# Antibody Fv design against a Zobellviridae coil containing protein

Target, a coil containing protein from unclassified Zobellviridae: MKLLSSIKESVEGLIARYDTYKHSKAMLVQVAGDPKIKVRVATDTGRAIYIDGALKDNVLSLLEQAVREEGEALEVVAHQLQVVDQITTTLGDTE

Starting Fv, numbered sequentially along each chain: VH: EVQLEESGPELVKPGASVKISCKASGYTFTSYVMNWLRQKPGQGLEWIGWVRGFLESYNEKFKDKATLTADTSSSIVYMHLSSLTSDDNAVYFCTRMYSALQGNYWGEGTLLTVSS VL: DILMTQTPLSLPVSLGDQASISCRSSQSLDEDDDLDYFEWYLQKPGQSPTLLIYKVSNRFSGVPDRFSGSGSGTDFTLKISRVEAEDLGVYYCFQKYGNTRTFGAGTKLEVK

The predicted pose of the binder on its target:
Amino acid sequence: MKLLSSIKESVEGLIARYDTYKHSKAMLVQVAGDPKIKVRVATDTGRAIYIDGALKDNVLSLLEQAVREEGEALEVVAHQLQVVDQITTTLGDTE
Amino acid sequence: EVQLEESGPELVKPGASVKISCKASGYTFTSYVMNWLRQKPGQGLEWIGWVRGFLESYNEKFKDKATLTADTSSSIVYMHLSSLTSDDNAVYFCTRMYSALQGNYWGEGTLLTVSS
Amino acid sequence: DILMTQTPLSLPVSLGDQASISCRSSQSLDEDDDLDYFEWYLQKPGQSPTLLIYKVSNRFSGVPDRFSGSGSGTDFTLKISRVEAEDLGVYYCFQKYGNTRTFGAGTKLEVK
């Protein structure tokens, strides 16, 4: 019971990370494709700095790299969970 | 000096697929929006889509025809065209469209001929 | 999908004449202080297109001052004050508003 519950929590966590990844990628596509969209850094008082031009392109490149790396990491974790699921099924059969 | 070098002319049969490349040189390749266009004989320019790293966006007309990819380590962008017909006869351009800080650059075009 | 309608499609001129090319978008492209959504291109015979005008009215490097662009919202105009032989070719308006890109059908500038 504890092992299966732990696997369920890990899969739910992976699904949440994947949904966040998909959303982040979709946002990057919109920002990269639309010259009107500016990147903004804001304080909790609502004051903001707007970033465009070459600085926007540099920020996009950094964010693109981070989102791409997260996608790659999710693929690795999904494969590891698949292996754990095979092990759990095997152990359950021999109990 | 930045140059965009497209792959050479292609002659293919109907129903085949083709992969056209665009290599950037004369500048360190960074993540740029690279656009692909097509121009049929005697006709105007059509936007196919763009790619930037693993990000891509398509004209809806071409979403089932074209697939755009990038290899940032080699500074090469690819366009894969599938299920070719004579309606796909055109010159295909890659272009880095205007950016105030990065200029505007065009490939020389790739002639695609689909014939029986 | 934003349609760009150019008029005229063919513009015969005598060298030295003024030329005026109109482009109308199917929806407003106007935003407050950002005009980086509309460009004009020239394609000479047998060549790739080249940029003439960016941000509606700004001449690209090396473009003669006889070229001028204007407009806002849905209506845009390219003017050539005195047409020279090197100006002959097909002129395209181009929008990059949002995530889509659209060219007009082109205006062929040719000698009468």
């Amino acid at each position: 019971m504890k092992l299966l519950s732990s696997i369920k929590e890990s899969v739910e966590g992976l699904i949440a990370r994947y949904d966040t990844y998909k959303h982040s990628k979709a946002m990057l596509v919109q920002v990269a494709g639309d010259p009107k969209i500016k990147v903004r850094v804001a304080t909790d008082t609502g004051r903001a700095i707007y970033i465009d031009g070459a600085l926007k392109d540099n920020v996009l490149s950094l964010l693109e790299q981070a989102v791409r790396e997260e996608g790659e990491a999710l693929e690795v974790v999904a494969h590891q969970l698949q292996v754990v699921d095979q092990i759990t099924t095997t152990l359950g059969d021999t109990e | 000096e930045v140059q965009l070098e497209e792959s050479g002319p292609e002659l293919v049969k109907p129903g085949a697929s083709v992969k056209i490349s665009c290599k950037a040189s004369g500048y360190t390749f960074t993540s740029y929006v690279m656009n692909w266009l097509r121009q049929k004989p005697g006709q105007g320019l059509e936007w196919i889509g763009w790619v930037r790293g693993f990000l891509e966006s398509y004209n809806e007309k071409f979403k089932d025809k074209a697939t755009l990819t990038a290899d940032t380590s080699s500074s090469i962008v690819y366009m894969h065209l599938s299920s070719l017909t004579s309606d796909d006869n055109a010159v295909y351009f890659c272009t880095r469209m205007y950016s105030a800080l990065q200029g505007n650059y065009w490939g020389e075009g790739t002639l695609l001929t689909v014939s029986s | 999908d934003i349609l760009m309608t150019q008029t005229p499609l063919s513009l015969p001129v005598s060298l030295g004449d003024q030329a005026s090319i109109s482009c109308r978008s199917s929806q407003s492209l106007d935003e407050d202080d950002d005009l980086d959504y509309f460009e004009w291109y020239l394609q000479k015979p047998g060549q790739s297109p080249t940029l003439l005008i960016y941000k509606v009215s700004n001449r690209f490097s090396g473009v003669p001052d006889r070229f001028s662009g204007s407009g806002s919202g849905t209506d845009f105009t390219l003017k050539i004050s005195r047409v020279e032989a090197e100006d002959l070719g097909v002129y395209y308006c181009f929008q990059k508003y949002g995530n889509t890109r659209t060219f007009g059908a082109g205006t062929k500038l040719e000698v009468k």

All structures and binding effects here are computed, not measured, and may be mistaken.

1. Replacing heavy phenylalanine 54 to valine, serine 99 to histidine and leucine 101 to methionine, plus light asparagine 99 to methionine, gives a complex predicted to be far tighter than the start. Heavy His99 gains a hydrogen bond to target Asp57, and the longer light Met99 reaches beyond target Gly33 to Val29, Gln30 and Asp34. Heavy Val54 keeps target Glu64 and Arg68 but gives up Tyr21, Lys25 and Val67, while heavy Met101 makes no lasting contact. The contributions cannot be separated, and this variant becomes the current lead.

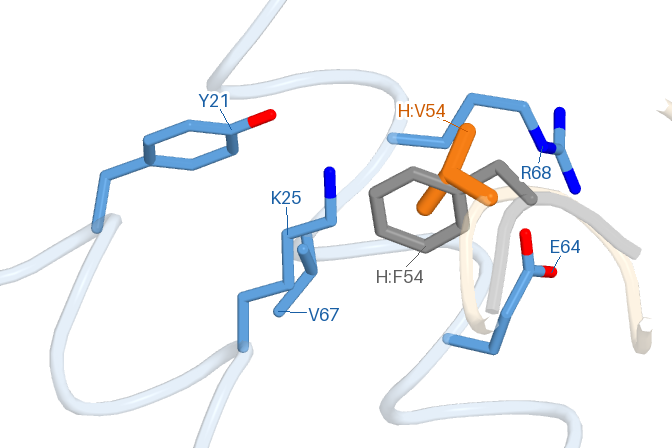
Heavy phenylalanine 54 (gray) to valine (orange), with target Tyr21, Lys25, Glu64, Val67 and Arg68 (blue). Here and below, any dashes link polar atoms that lie close in one sampled model; the text counts only contacts that most of the models share.

2. Changing light tyrosine 37 to tryptophan and lysine 96 to leucine greatly decreases predicted affinity. Light Tyr37 rests against target Pro35 and Lys36, whereas tryptophan keeps only Pro35, and light position 96 stays peripheral. Heavy Arg52 also loses its salt bridge to target Asp57, which may contribute.

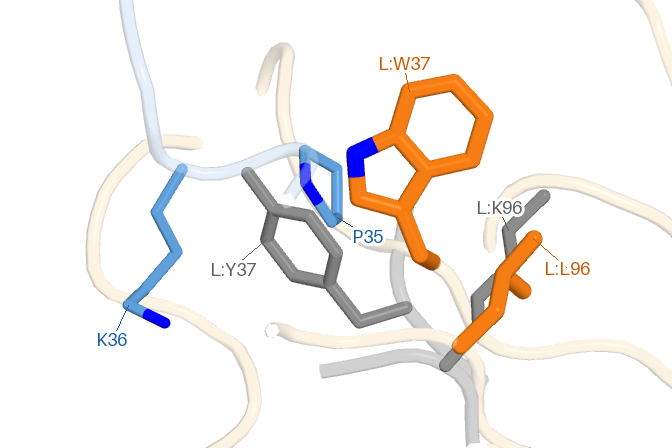
Light tyrosine 37 to tryptophan and lysine 96 to leucine, with target Pro35 and Lys36.

3. Heavy serine 31 to leucine with light tyrosine 37 to tryptophan is expected to mean much worse binding. Leucine lacks the hydroxyl that presumably makes heavy Ser31's hydrogen bond to target Ser61. The variant cannot be placed reliably on the target, so its contacts are unknown.

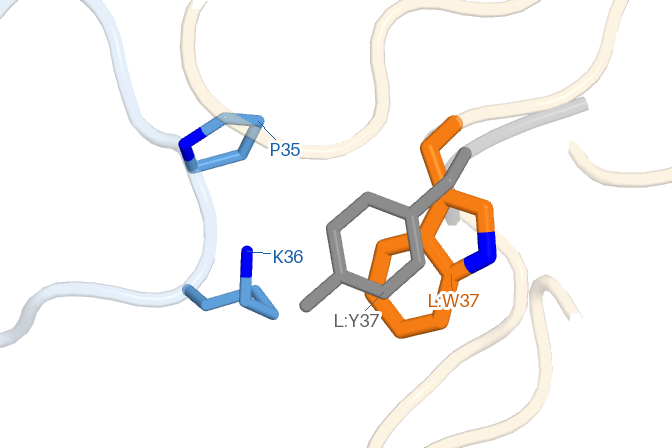
Light tyrosine 37 to tryptophan, with target Pro35 and Lys36.

4. For heavy arginine 52 to aspartate and serine 57 to leucine, with light tyrosine 97 to valine and methionine 99 to threonine, predicted affinity is far below the current lead's. No dependable complex emerges. In the lead, heavy Arg52 pairs with target Asp57 and contacts Leu60 and Ser61, so aspartate would plausibly be repelled. The smaller light chain residues may also sacrifice packing on target Lys36 and around Gly33.

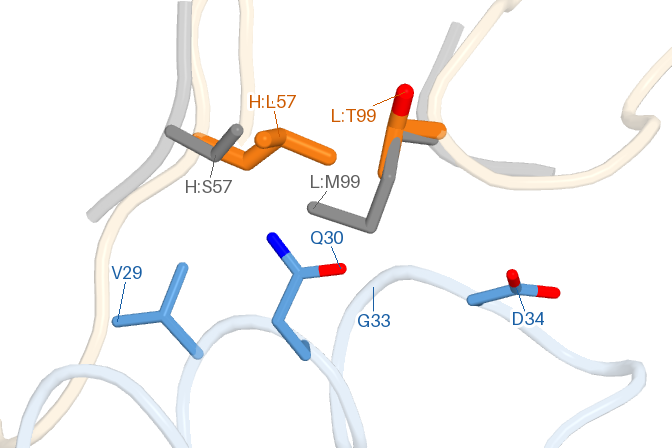
Light methionine 99 to threonine and heavy serine 57 to leucine, overlaid on the lead's pose, with target Val29, Gln30, Gly33 and Asp34.

5. With heavy glutamine 102 to serine and light tyrosine 37 to tryptophan, the modelled complex is far weaker than the current lead's. Neither residue at heavy 102 engages the target steadily, and light Trp37 here retains target Pro35 and Lys36. The contacts do not explain the loss.

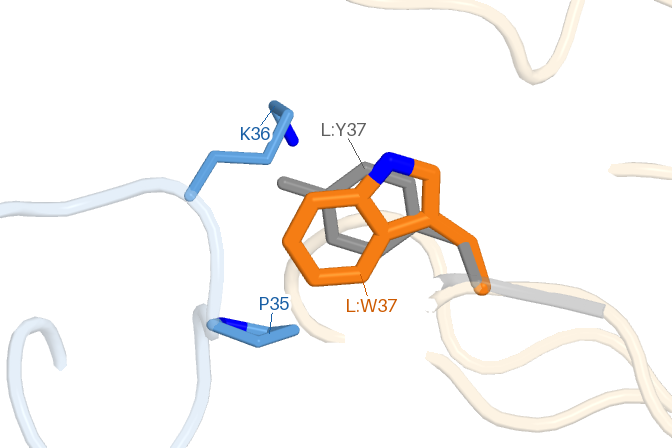
Light tyrosine 37 to tryptophan, beside target Pro35 and Lys36.

6. Changing heavy glutamate 56 to valine and light tyrosine 97 to lysine sharply lowers predicted affinity. Heavy Glu56 only grazes target Val29, but light Tyr97 lies against target Lys36. Trading that ring for a like charge may cause repulsion, although the variant's placement is too uncertain to tell.

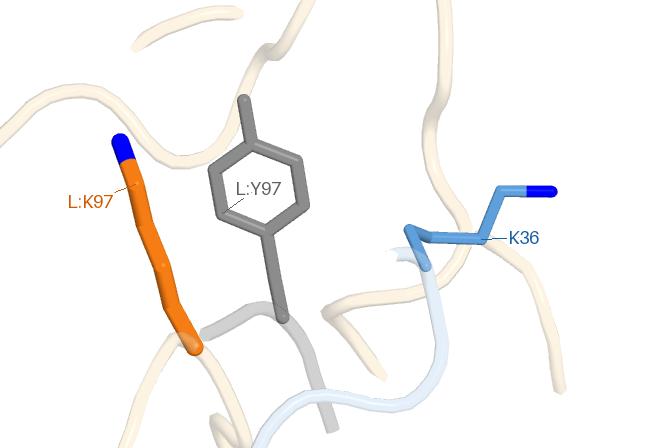
Light tyrosine 97 to lysine, with target Lys36.

7. The prediction for light tyrosine 37 to tryptophan and glycine 98 to tyrosine is much worse binding. Neither new ring settles on the target. Light Leu35 picks up target Pro35 and Lys36, formerly covered by light Tyr37, while light Glu31 loses that lysine. The added bulk may rearrange the light chain loops.

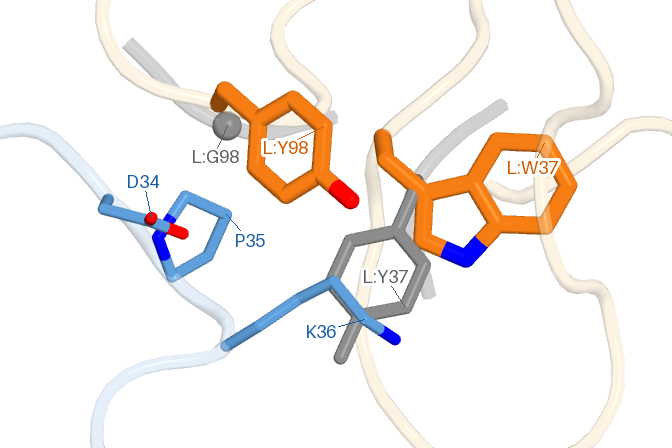
Light glycine 98 to tyrosine and tyrosine 37 to tryptophan, with target Asp34, Pro35 and Lys36.

8. For heavy glycine 53 to threonine and leucine 55 to isoleucine, with light tyrosine 37 to tryptophan and tyrosine 97 to serine, computed affinity is lower than the current lead's. Heavy Thr53 gains hydrogen bonding to target Glu64, heavy Ile55 adds target Lys25, and light Ser97 trades packing on target Lys36 for a backbone hydrogen bond. The losses apparently weigh more: light Trp37 disengages, and heavy Arg52 drops its salt bridge to target Asp57 and hydrogen bond to Ser61.

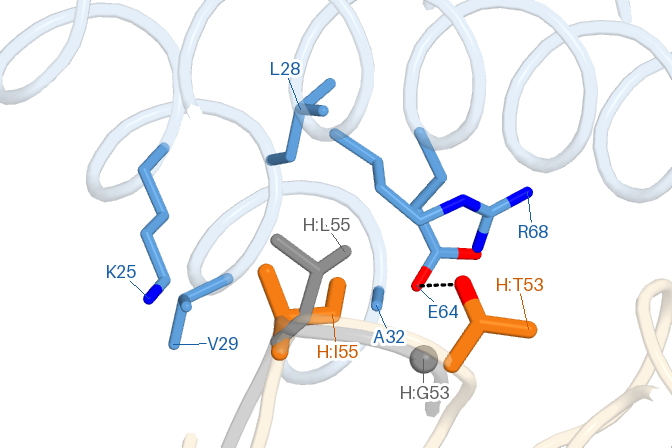
Heavy leucine 55 to isoleucine and glycine 53 to threonine, with target Lys25, Leu28, Val29 and Glu64.

9. The variant with heavy leucine 55 to lysine and light glutamate 31 to glycine is predicted to bind far less tightly. Its binding geometry is unresolved. Lysine probably suits the hydrophobic target Leu28 and Val29 less well than leucine, and glycine removes an acidic side chain from beside target Lys36.

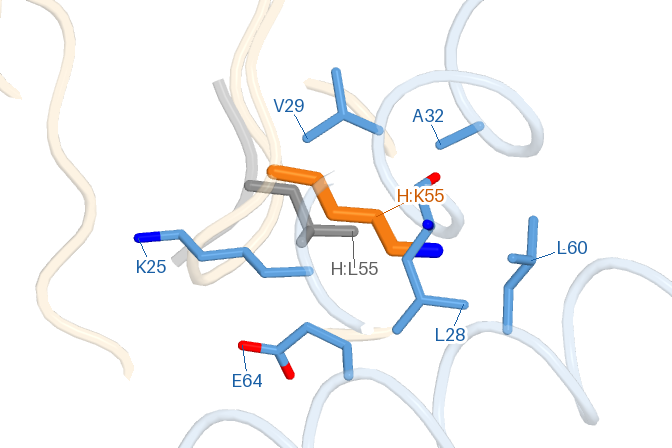
Heavy leucine 55 to lysine, overlaid on the lead's pose, with target Lys25, Leu28, Val29 and Glu64.

10. Changing heavy arginine 52 to tyrosine and light lysine 96 to phenylalanine greatly reduces predicted affinity. No trustworthy arrangement results. Light Lys96 only brushes target Pro35, so the likelier cause is that tyrosine cannot replace arginine's charge pairing with target Asp57.

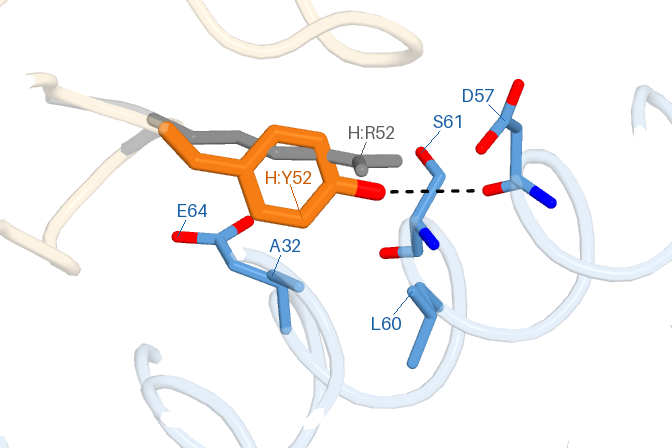
Heavy arginine 52 to tyrosine, with target Asp57, Leu60, Ser61 and Glu64.

11. Heavy leucine 55 to glycine with heavy alanine 100 to isoleucine is expected to give much worse binding. Glycine would leave target Leu28 and Val29 uncovered, and isoleucine may crowd target Gly53, where the small alanine fits. Both are inferences, since the variant has no reliable placement.

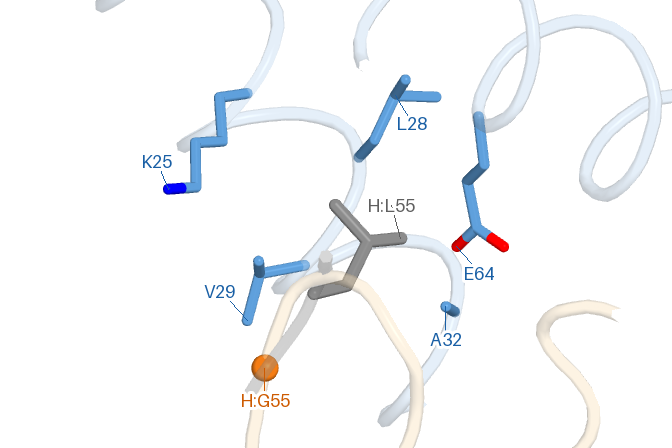
Heavy leucine 55 to glycine, with target Lys25, Leu28, Val29 and Glu64.

12. For heavy arginine 52 to serine, valine 54 to phenylalanine and glutamate 56 to serine, with light lysine 96 to proline, predicted affinity is far below the current lead's. The new contacts cannot be determined. Serine cannot form a salt bridge with target Asp57, and proline may distort light CDR3.

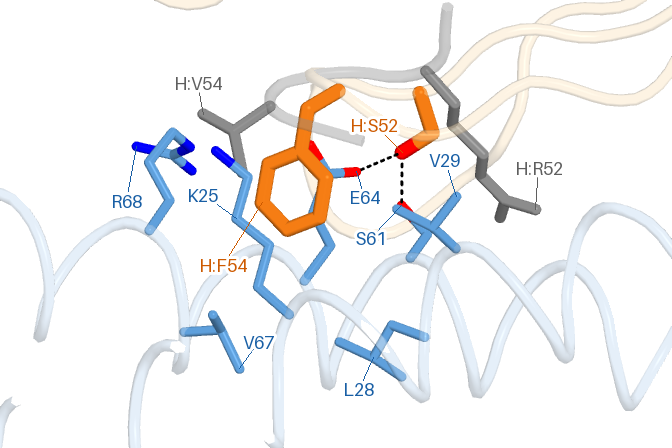
Heavy valine 54 to phenylalanine and arginine 52 to serine, with target Lys25, Ser61, Glu64, Val67 and Arg68.

13. With heavy valine 54 to phenylalanine, plus light glutamate 31 to aspartate, glycine 98 to serine and methionine 99 to asparagine, the modelled complex is weaker than the current lead's. Heavy Phe54 regains target Lys25 and Val67, while light Asp31 and Ser98 keep their predecessors' contacts. Light Asn99 hydrogen bonds to target Gln30 and the Asp34 backbone but misses Val29, suggesting that methionine's nonpolar packing may be worth more.

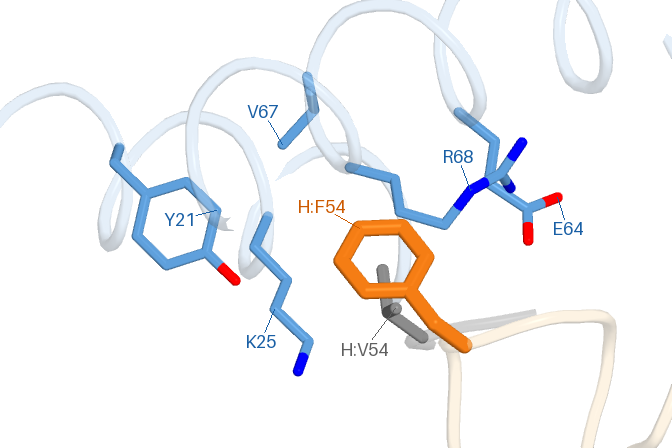
Heavy valine 54 to phenylalanine, with target Tyr21, Lys25, Glu64, Val67 and Arg68.

14. Changing heavy valine 33 to asparagine and glutamate 56 to threonine increases predicted affinity. Where valine only skims target Ala32, the amide of heavy Asn33 hydrogen bonds to its backbone. Heavy position 56 remains marginal to target Val29, and the hydrogen bond to target Ser61 passes from heavy Arg52 to heavy Thr30. The new backbone bond is a plausible cause, though neither replacement is tested alone. This variant becomes the current lead.

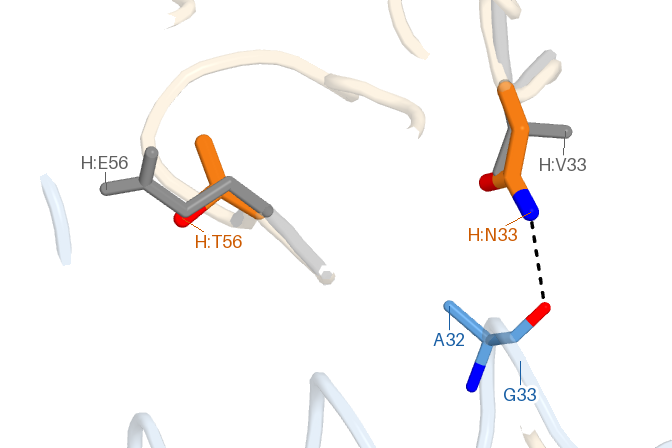
Heavy valine 33 to asparagine and glutamate 56 to threonine, with target Ala32 and Gly33.

15. The prediction for heavy leucine 55 to isoleucine with light methionine 99 to glutamate is worse binding than the current lead. Heavy Ile55 keeps target Leu28 and Val29 but loses Glu64. Light Glu99 makes only glancing contact where methionine packs, perhaps repelled by target Asp34. Heavy Arg52 also loses its hydrogen bond to the target Asp57 backbone.

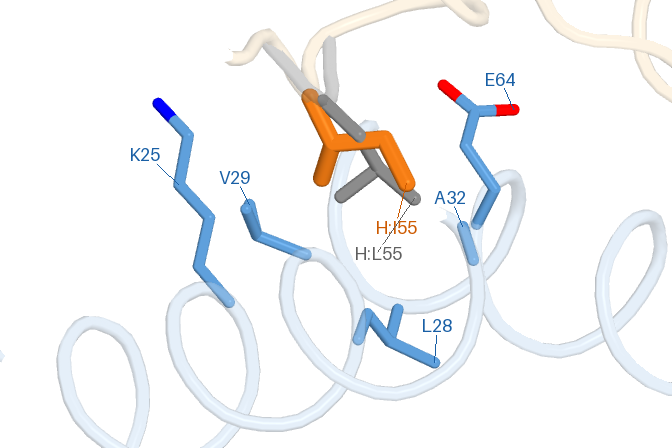
Heavy leucine 55 to isoleucine, with target Lys25, Leu28, Val29 and Glu64.

The best design is variant 14, which carries heavy Asn33, Val54, Thr56, His99 and Met101 and light Met99. It is predicted to bind far better than the start, with moderate confidence in the modelled interface.

Final sequence: VH: EVQLEESGPELVKPGASVKISCKASGYTFTSYNMNWLRQKPGQGLEWIGWVRGVLTSYNEKFKDKATLTADTSSSIVYMHLSSLTSDDNAVYFCTRMYHAMQGNYWGEGTLLTVSS VL: DILMTQTPLSLPVSLGDQASISCRSSQSLDEDDDLDYFEWYLQKPGQSPTLLIYKVSNRFSGVPDRFSGSGSGTDFTLKISRVEAEDLGVYYCFQKYGMTRTFGAGTKLEVK

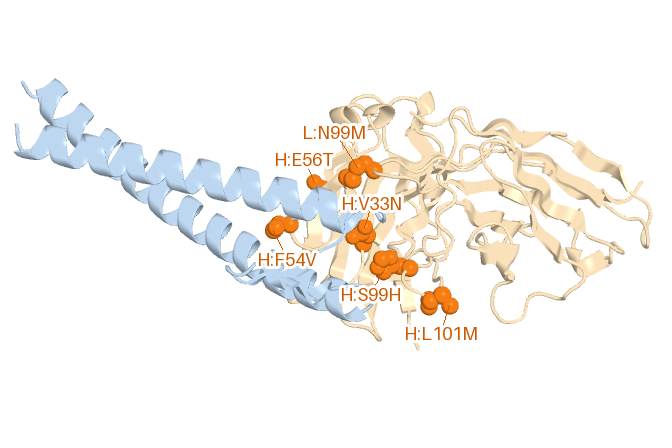
The final complex, with the target pale blue, the binder pale orange and side chains that differ from the start as orange spheres.

The predictions favor polar partners around target Asp57: a long, positive arginine at heavy 52 for the salt bridge, with heavy His99 hydrogen bonding alongside and heavy Thr30 engaging target Ser61. Along target Leu28 to Asp34, they favor nonpolar packing from heavy Trp50, heavy Leu55 and light Met99, while heavy Asn33 and light Arg101 bond to the backbone of target Ala32 and Gly33. A small valine at heavy 54 suffices beside target Glu64 and Arg68, and light Tyr97 and Leu35 offer target Lys36 aromatic and aliphatic surfaces.

They disfavor removing heavy Arg52 or light Tyr97, placing lysine, glycine or even isoleucine at heavy 55, making light 99 polar or acidic, and enlarging light Tyr37 to tryptophan. Every variant combines replacements, so these preferences are inferred from patterns across variants and no position's effect is isolated.